# Designing a minibinder for Rhizobium adenosylmethionine decarboxylase

A tyrosine projects from a helix beside a pair of beta strands, offering a binder both an aromatic face and a hydroxyl group. It marks the site studied here on the target, adenosylmethionine decarboxylase from Rhizobium.

Target sequence: MDMWDAENTGNAEAIEAAVAQAVHDCRATMLESSYRKYSEDGGVTGFAILAESHICVNTWHEERMVAIDVFFCGSLDPYASITALRDVFRPSRIDISEHKRLLGTRITHPNIVEAL

Starting minibinder, 93 residues: GSSSASFTITVVQDEDKVSPKLRKSAFDLLRKGKGNVEVGPDGSYVARNLTDEQLDDFLEVQGYLRRMNYAESPEEYAELKRQLKEYLKEKNQ

Co-folded model of the target and the binder:
């Protein structure tokens, strides 16, 4: 008899493994991580500290909701993290947003020519 | 019952060779009247209610746009843009 945890929103071990795979898929370097389940029926809060980057995961087990923050600096592709995370949670609905931070800082790169 | 996931991608300011107009055009061609992608003047965006198939297509388009943003030459940028246009044409058939 096979039983599947189709949501995994309370499964800290599965979430940790999925984040590790997501970090590998981004070709990022994991420095450390920590995952905490607040209560037996509670969700999981976890984070992975990467070289110059991080991933945070929060789940709400009864609501079957997941919030994931992927914060990248530099040239690595944060979107490569999504497949492993989609696979562990198997959501029926996915919202994605991208926010640009520190826009307008003094980056003197030759190809920053807005008037093109 | 269903479950949902919300992904927030935060990018510290990078060079952005891909204009917000180009990004919006690509996403508009990809979405057929469902939960349109809203793109801000700085190129930030929100894409809502993606199915698994729509997510895969969205990630493919994102891949092209990101590679264009980090293209090392105008020739590479132009080739990636042609490939993106061909991908979107095939998906709209």
């Amino acid at each position: 008899m096979d039983m599947w945890d189709a949501e995994n929103t309370g499964n800290a071990e599965a979430i940790e493994a999925a984040v590790a795979q997501a970090v590998h898929d981004c070709r990022a370097t994991m420095l450390e991580s920590s995952y905490r389940k607040y209560s037996e029926d509670g969700g999981v809060t976890g984070f992975a500290i990467l070289a110059e980057s991080h991933i945070c995961v929060n789940t709400w087990h009864e609501e079957r909701m997941v919030a994931i923050d992927v914060f990248f600096c530099g040239s690595l592709d944060p979107y490569a993290s999504i497949t492993a995370l989609r696979d562990v949670f198997r959501p029926s609905r996915i919202d994605i947003s991208e926010h640009k931070r520190l826009l307008g800082t003094r980056i003197t790169h030759p190809n920053i020519v807005e008037a093109l | 019952g269903s479950s949902s996931a919300s992904f927030t991608i935060t990018v510290v300011q990078d060079e952005d060779k891909v204009s917000p107009k180009l990004r919006k055009s690509a996403f508009d061609l990809l979405r057929k009247g469902k939960g349109n992608v809203e793109v801000g003047p700085d190129g930030s965006y929100v894409a809502r209610n993606l199915t698994d198939e729509q997510l895969d297509d969205f990630l493919e388009v994102q891949g092209y746009l990101r590679r264009m943003n980090y293209a090392e030459s105008p020739e590479e940028y132009a080739e990636l843009k042609r490939q993106l246009k061909e991908y979107l044409k095939e998906k709209n058939q």

None of these binders has been made or assayed, so all structures and binding effects are predictions.

That tyrosine is target Y79. The binder's first strand runs between two target strands, pairing with R64 to F72 on one side and S92 to R101 on the other. Its third strand follows target I94 to E98, and its second helix covers target Y79, I82 and R86. Each step is compared with the reference, the best design so far.

## The central strand and its surroundings

Step 1. What do the binder mutations A5D, T10L and Y45G do together?

Prediction: The variant comes out behind, and the starting design remains the reference. There, binder A5 rests against target P91, T10 against target F71 and R101, and Y45 against target Y79 and E98. The variant cannot be placed reliably, so its contacts are unknown. A charge in a snug position or a flexible glycine in a strand could be responsible.

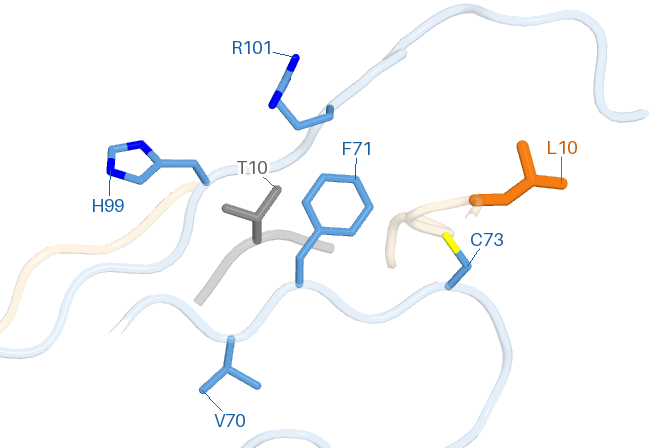
T10L overlaid on the earlier pose near target F71 and R101, with the old side chain gray, the new one orange and target residues blue. These views use one predicted model apiece and draw its polar contacts as dashes; the text follows the consensus of the predictions, so the two can differ.

Step 2. How does the binder respond to T10I and V12F?

Prediction: Binding is essentially unchanged in the model, and neither mutation is kept. Binder I10 preserves the threonine's contacts, suggesting that the hydroxyl is dispensable. Binder F12 meets target F71, C73 and L102 as valine does, adding R101 but losing a backbone hydrogen bond to F72.

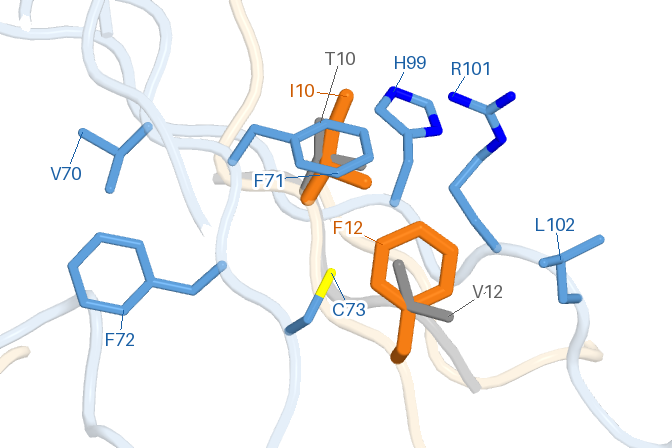
T10I and V12F beside target F71, C73, R101 and L102.

Step 3. What follows from A5F with I9T?

Prediction: The pair is expected to weaken binding greatly and is discarded. In the reference, binder A5 sits against target P91, and I9 nestles among target V70, P78 and Y79. No dependable pose emerges for the variant. Phenylalanine may crowd the paired strands, while threonine may be too small and polar for its hydrophobic surroundings.

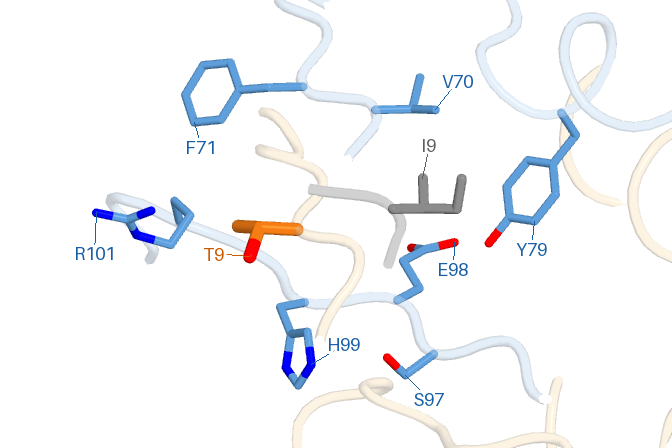
I9T overlaid on the earlier pose near target V70, Y79 and E98.

Step 4. Do S6H and D42V alter the picture?

Prediction: The variant runs level with the reference, which stays. Binder H6 retains serine's backbone bonds to target V66 and I68 and also touches D95. Binder position 42 leaves target L103 and only grazes K100. Backbone pairing probably matters more here than the added side-chain contact.

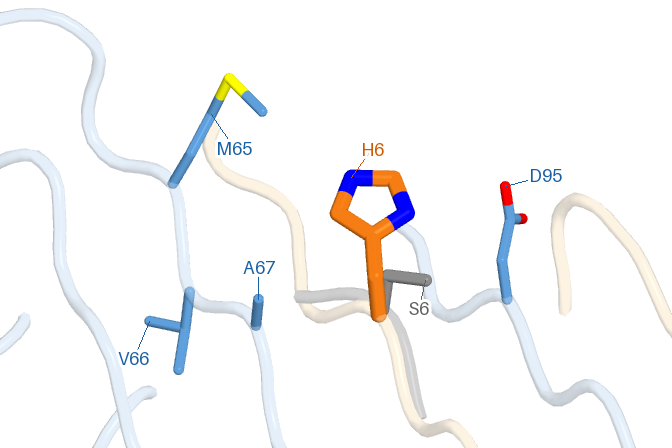
S6H beside target V66, A67 and D95.

Step 5. How do S3P, Q13E and D52F fare?

Prediction: They are expected to strengthen binding, and all are carried forward. Binder P3 loses serine's backbone bond to target R93 but lies against E7, T9, R64, F89 and P91. Where binder Q13 touches target L102, E13 forms a salt bridge with target K100 and backbone bonds with R101 and L103. Binder F52 trades a salt bridge to target R86 for packing and a backbone hydrogen bond. The credit cannot be divided among them.

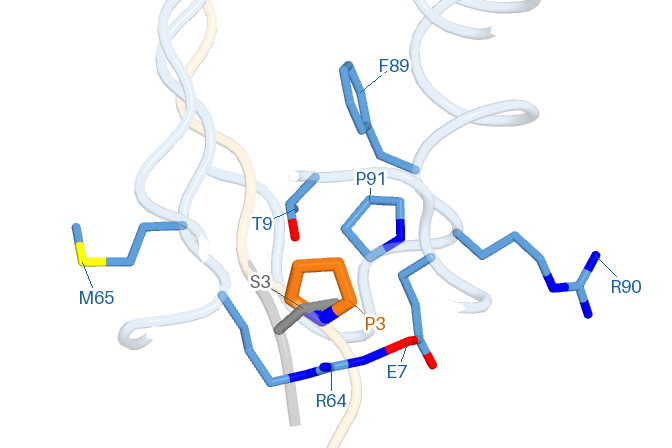
S3P among target E7, T9, R64, F89 and P91.

## The target's tail and the paired strands

Step 6. What happens with V18L and L22I?

Prediction: This is a poorer predicted binder, so the reference holds. Binder L22 leans on E114 and L116 in the target's tail, which I22 hardly reaches. Binder L18 loses valine's faint contact with target H109. Both swaps remain hydrophobic, so shape is the likelier cause.

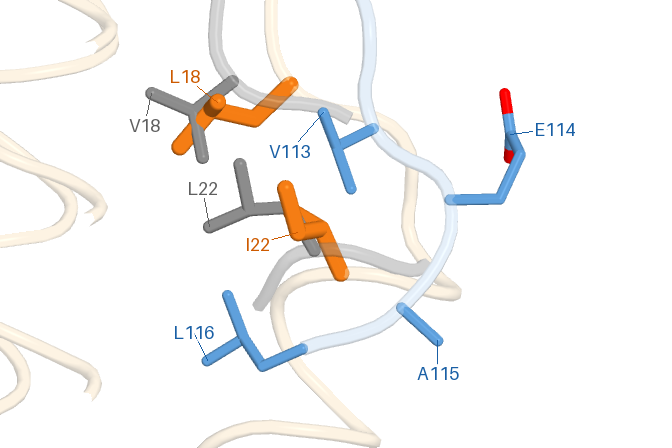
L22I and V18L with target V113 to L116.

Step 7. Where do S6T and L50H leave the design?

Prediction: It underperforms in silico, and the mutations are dropped. Both positions keep their backbone bonds, but binder H50 loses leucine's packing against target I94 and I96. The salt bridge from binder R48 to target D95 also disappears. A polar ring plausibly suits these isoleucines less well, although S6T may contribute.

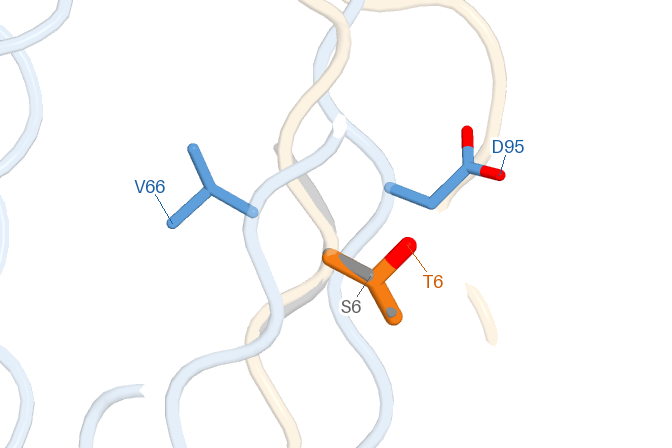
S6T near target V66 and D95.

Step 8. What is the effect of V46Q and K81M?

Prediction: Computed binding stays about the same, and the reference is retained. Binder Q46 only brushes target S97, which valine contacts steadily. Binder M81 gives up lysine's salt bridge to target E114 but lies against E114 and L116. That peripheral charge pair appears replaceable.

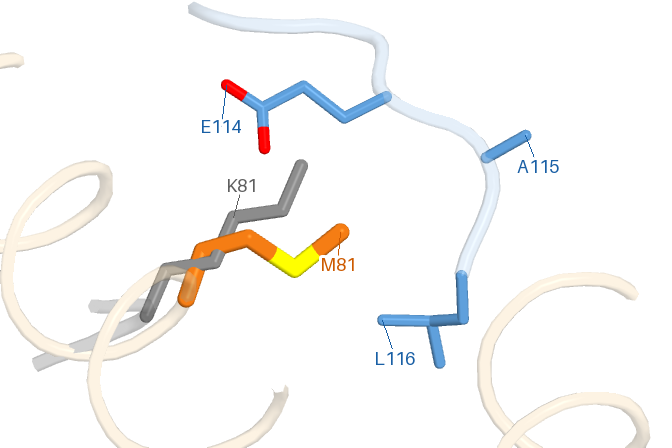
K81M beside target E114, A115 and L116.

## The helices and their neighbours

Step 9. What comes of F52D together with D56E?

Prediction: These mutations are expected to diminish binding and are set aside. Binder D52 regains its salt bridge to target R86 at the expense of phenylalanine's packing, while E56 loses the bridge that D56 makes to the same arginine. A ring lying along arginine's long side chain may be worth more than an exposed charge pair, but this step does not isolate it.

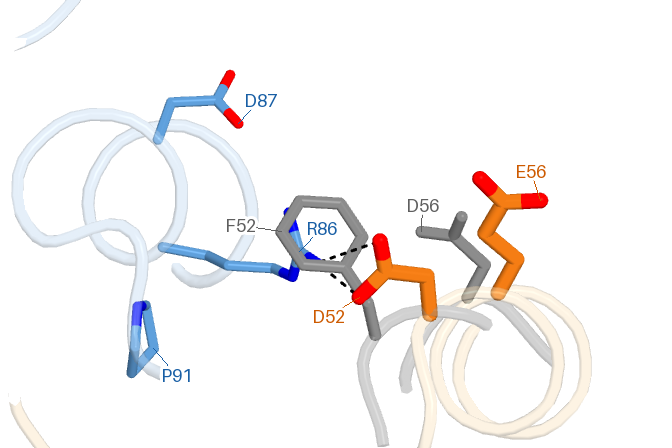
F52D and D56E near target R86, D87 and P91.

Step 10. How does the design do with D56W and Q62R?

Prediction: It outperforms the reference in silico and takes its place. Binder R62 keeps glutamine's contact with target Y79 and adds a salt bridge to D77. Binder W56 gives up the bridge to target R86 and merely skims T83. The new charge pair is the more obvious explanation, though the mutations are only seen together.

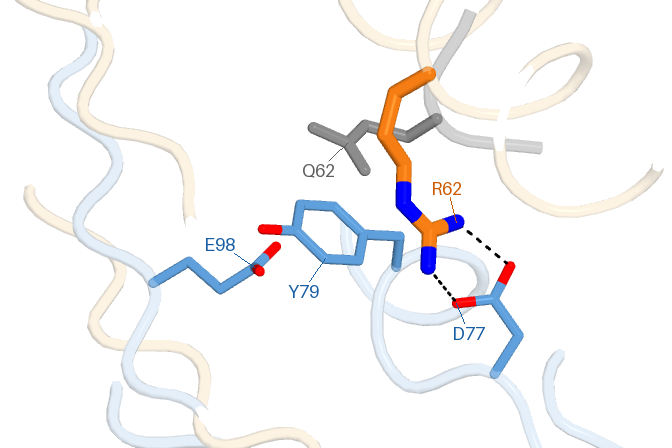
Q62R with target D77, Y79 and E98.

Step 11. What do F58Y, Y77W and K81R bring?

Prediction: The variant comes out far behind and is not kept. Binder Y58 retains phenylalanine's packing and adds a hydrogen bond to target Y79. Binder W77 reaches target P110 and V113, whereas tyrosine scarcely meets the tail. Binder R81 exchanges the bridge to target E114 for contacts with V113 and A115. These gains do not explain the result, but binder I9 loses target V70, hinting at a disturbed core.

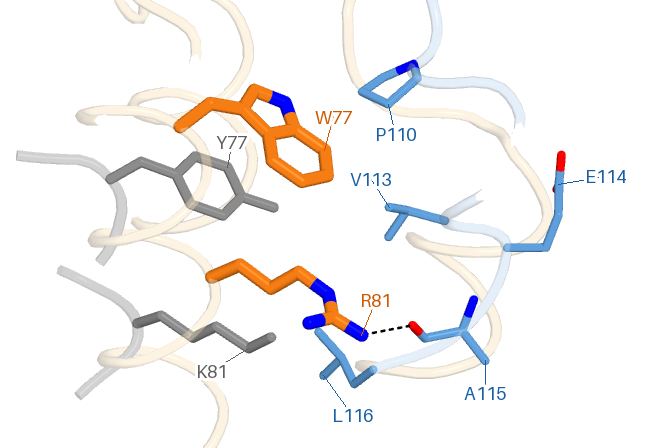
K81R and Y77W beside target P110 and V113 to L116.

Step 12. How do R23K and S25E affect the complex?

Prediction: Modelled binding weakens, leaving the reference in place. Binder K23, like arginine, holds a positive charge near target K100. Binder E25 keeps a hydrogen bond to the backbone of target L116 but loses serine's packing against A115. Binder L22 also loses its backbone bond to target E114, so a looser hold on the tail may be the cost.

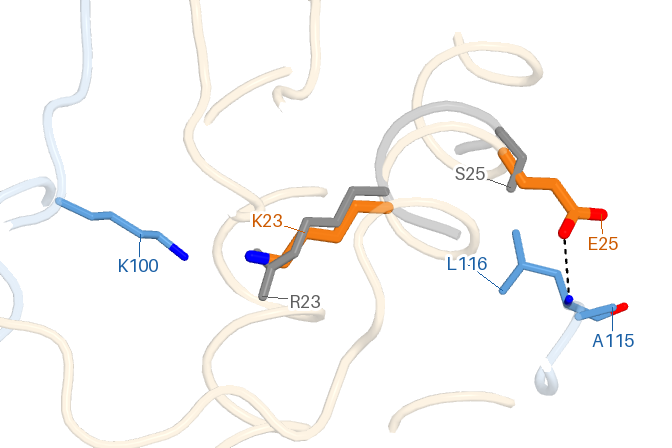
S25E and R23K with target K100, A115 and L116.

Step 13. What results from E13M, F52Y and L55V?

Prediction: This is a much poorer predicted binder, and it is discarded. Binder M13 loses a backbone bond to target L103, while Y52 still lies against target R86. Binder V55 retains target R86 and I94 but no longer reaches I82 as leucine does. A gap in that hydrophobic patch is a plausible cause, though the other mutations may share the blame.

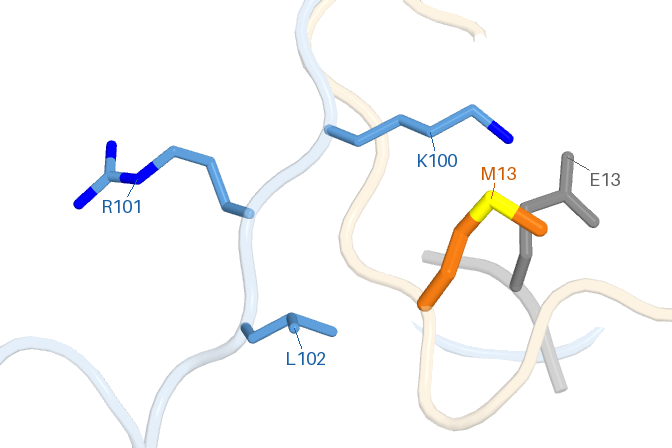
E13M beside target K100, R101 and L102.

## The polar rim

Step 14. What happens when P3S accompanies R31K?

Prediction: The pair comes out ahead and is carried forward. The restored binder S3 keeps the contacts that proline now makes with target R64, S92 and R93, and its hydroxyl bonds to the backbone of S92. Binder position 31 has no lasting target contact with either side chain. This points toward serine, and suggests that proline need not be the source of the gain in step 5.

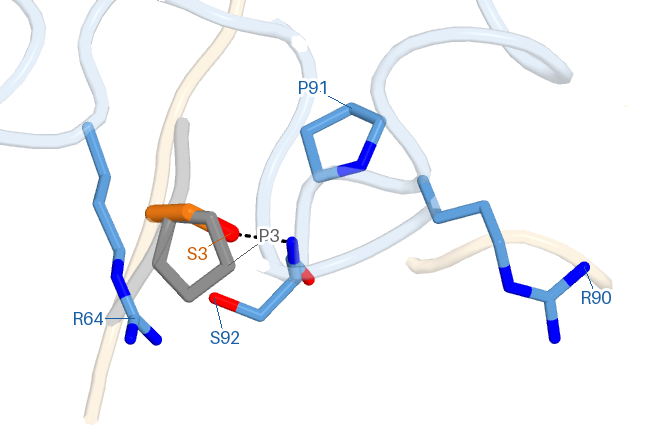
P3S near target R64, P91 and S92.

Step 15. How does the binder take D14M and R66Y?

Prediction: They are expected to diminish binding sharply, so the reference stands. Binder Y66 still touches target D77 and bonds to the backbone of S75, but cannot form arginine's salt bridge. Binder position 14 leaves target K100 and only brushes G74. Removing charges beside oppositely charged target residues probably accounts for the drop.

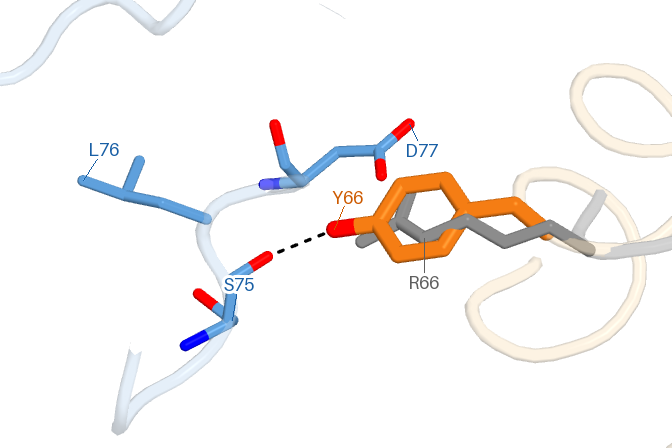
R66Y beside target S75, L76 and D77.

Step 16. What do A47V, N49D and L50Q do to the design?

Prediction: It underperforms in silico, and none of the mutations is kept. Backbone pairing survives, and binder V47 adds packing against target I96. However, binder D49 loses asparagine's hydrogen bond to target R93 without gaining a salt bridge, and Q50 loses leucine's packing against target I94. As in step 7, a polar residue at binder position 50 is a suspect.

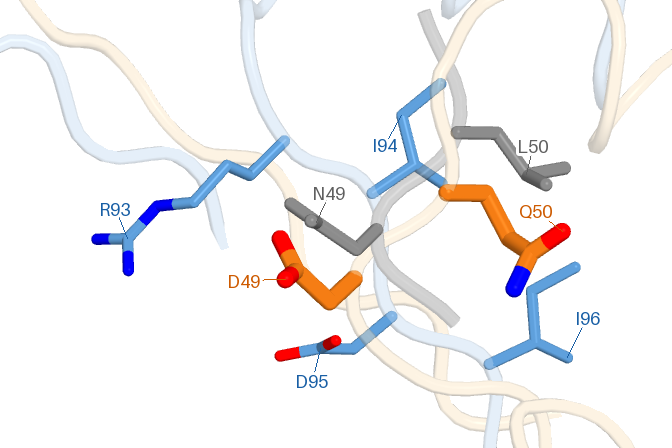
N49D and L50Q along target R93 to I96.

## The whole interface

The best design is the reference from step 14, a far better predicted binder than the start. It carries Q13E, R31K, D52F, D56W and Q62R, with serine restored at position 3.

Final sequence: GSSSASFTITVVEDEDKVSPKLRKSAFDLLKKGKGNVEVGPDGSYVARNLTFEQLWDFLEVRGYLRRMNYAESPEEYAELKRQLKEYLKEKNQ

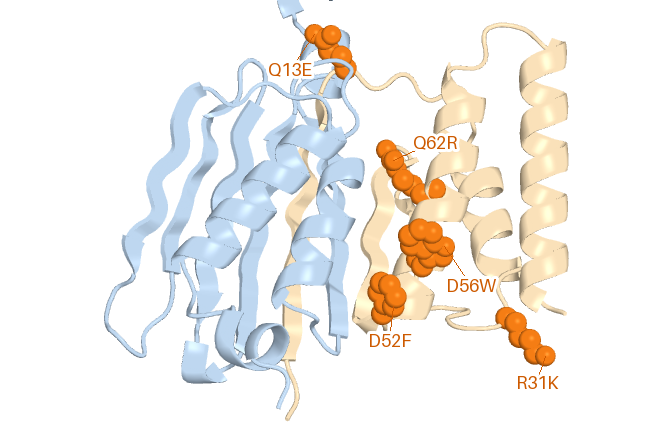
The final complex, with the target pale blue, the binder pale orange and side chains that differ from the start as orange spheres.

The predictions favor a binder that pairs its backbone with the target's strands, through positions 3 to 11 and again through 45 to 50. Hydrophobic side chains fill in around this framework. Binder F7 meets target I68, I82, L85, I94 and I96; binder I9 meets target V70, P78 and Y79; and binder L50 and L55 cover target I94. Binder F58 and L59 lie against target Y79.

At the rim, the favored designs place binder R62 and R66 beside target D77, binder F52 along target R86, and the polar binder residues S3 and N49 by target S92 and R93. Binder positions 10 and 12 appear to accept larger hydrophobic residues. E13, K31 and W56 of the binder make no steady contact in the final model, so their value is uncertain.

Because the mutations come in groups, the cautions are inferences. The predictions argue against bulk or charge at binder position 5, polar residues at 9 and 50, a shorter side chain at 55, and loss of the positive charge at 66. They also give little reason to add contacts with the target's tail if the central packing suffers.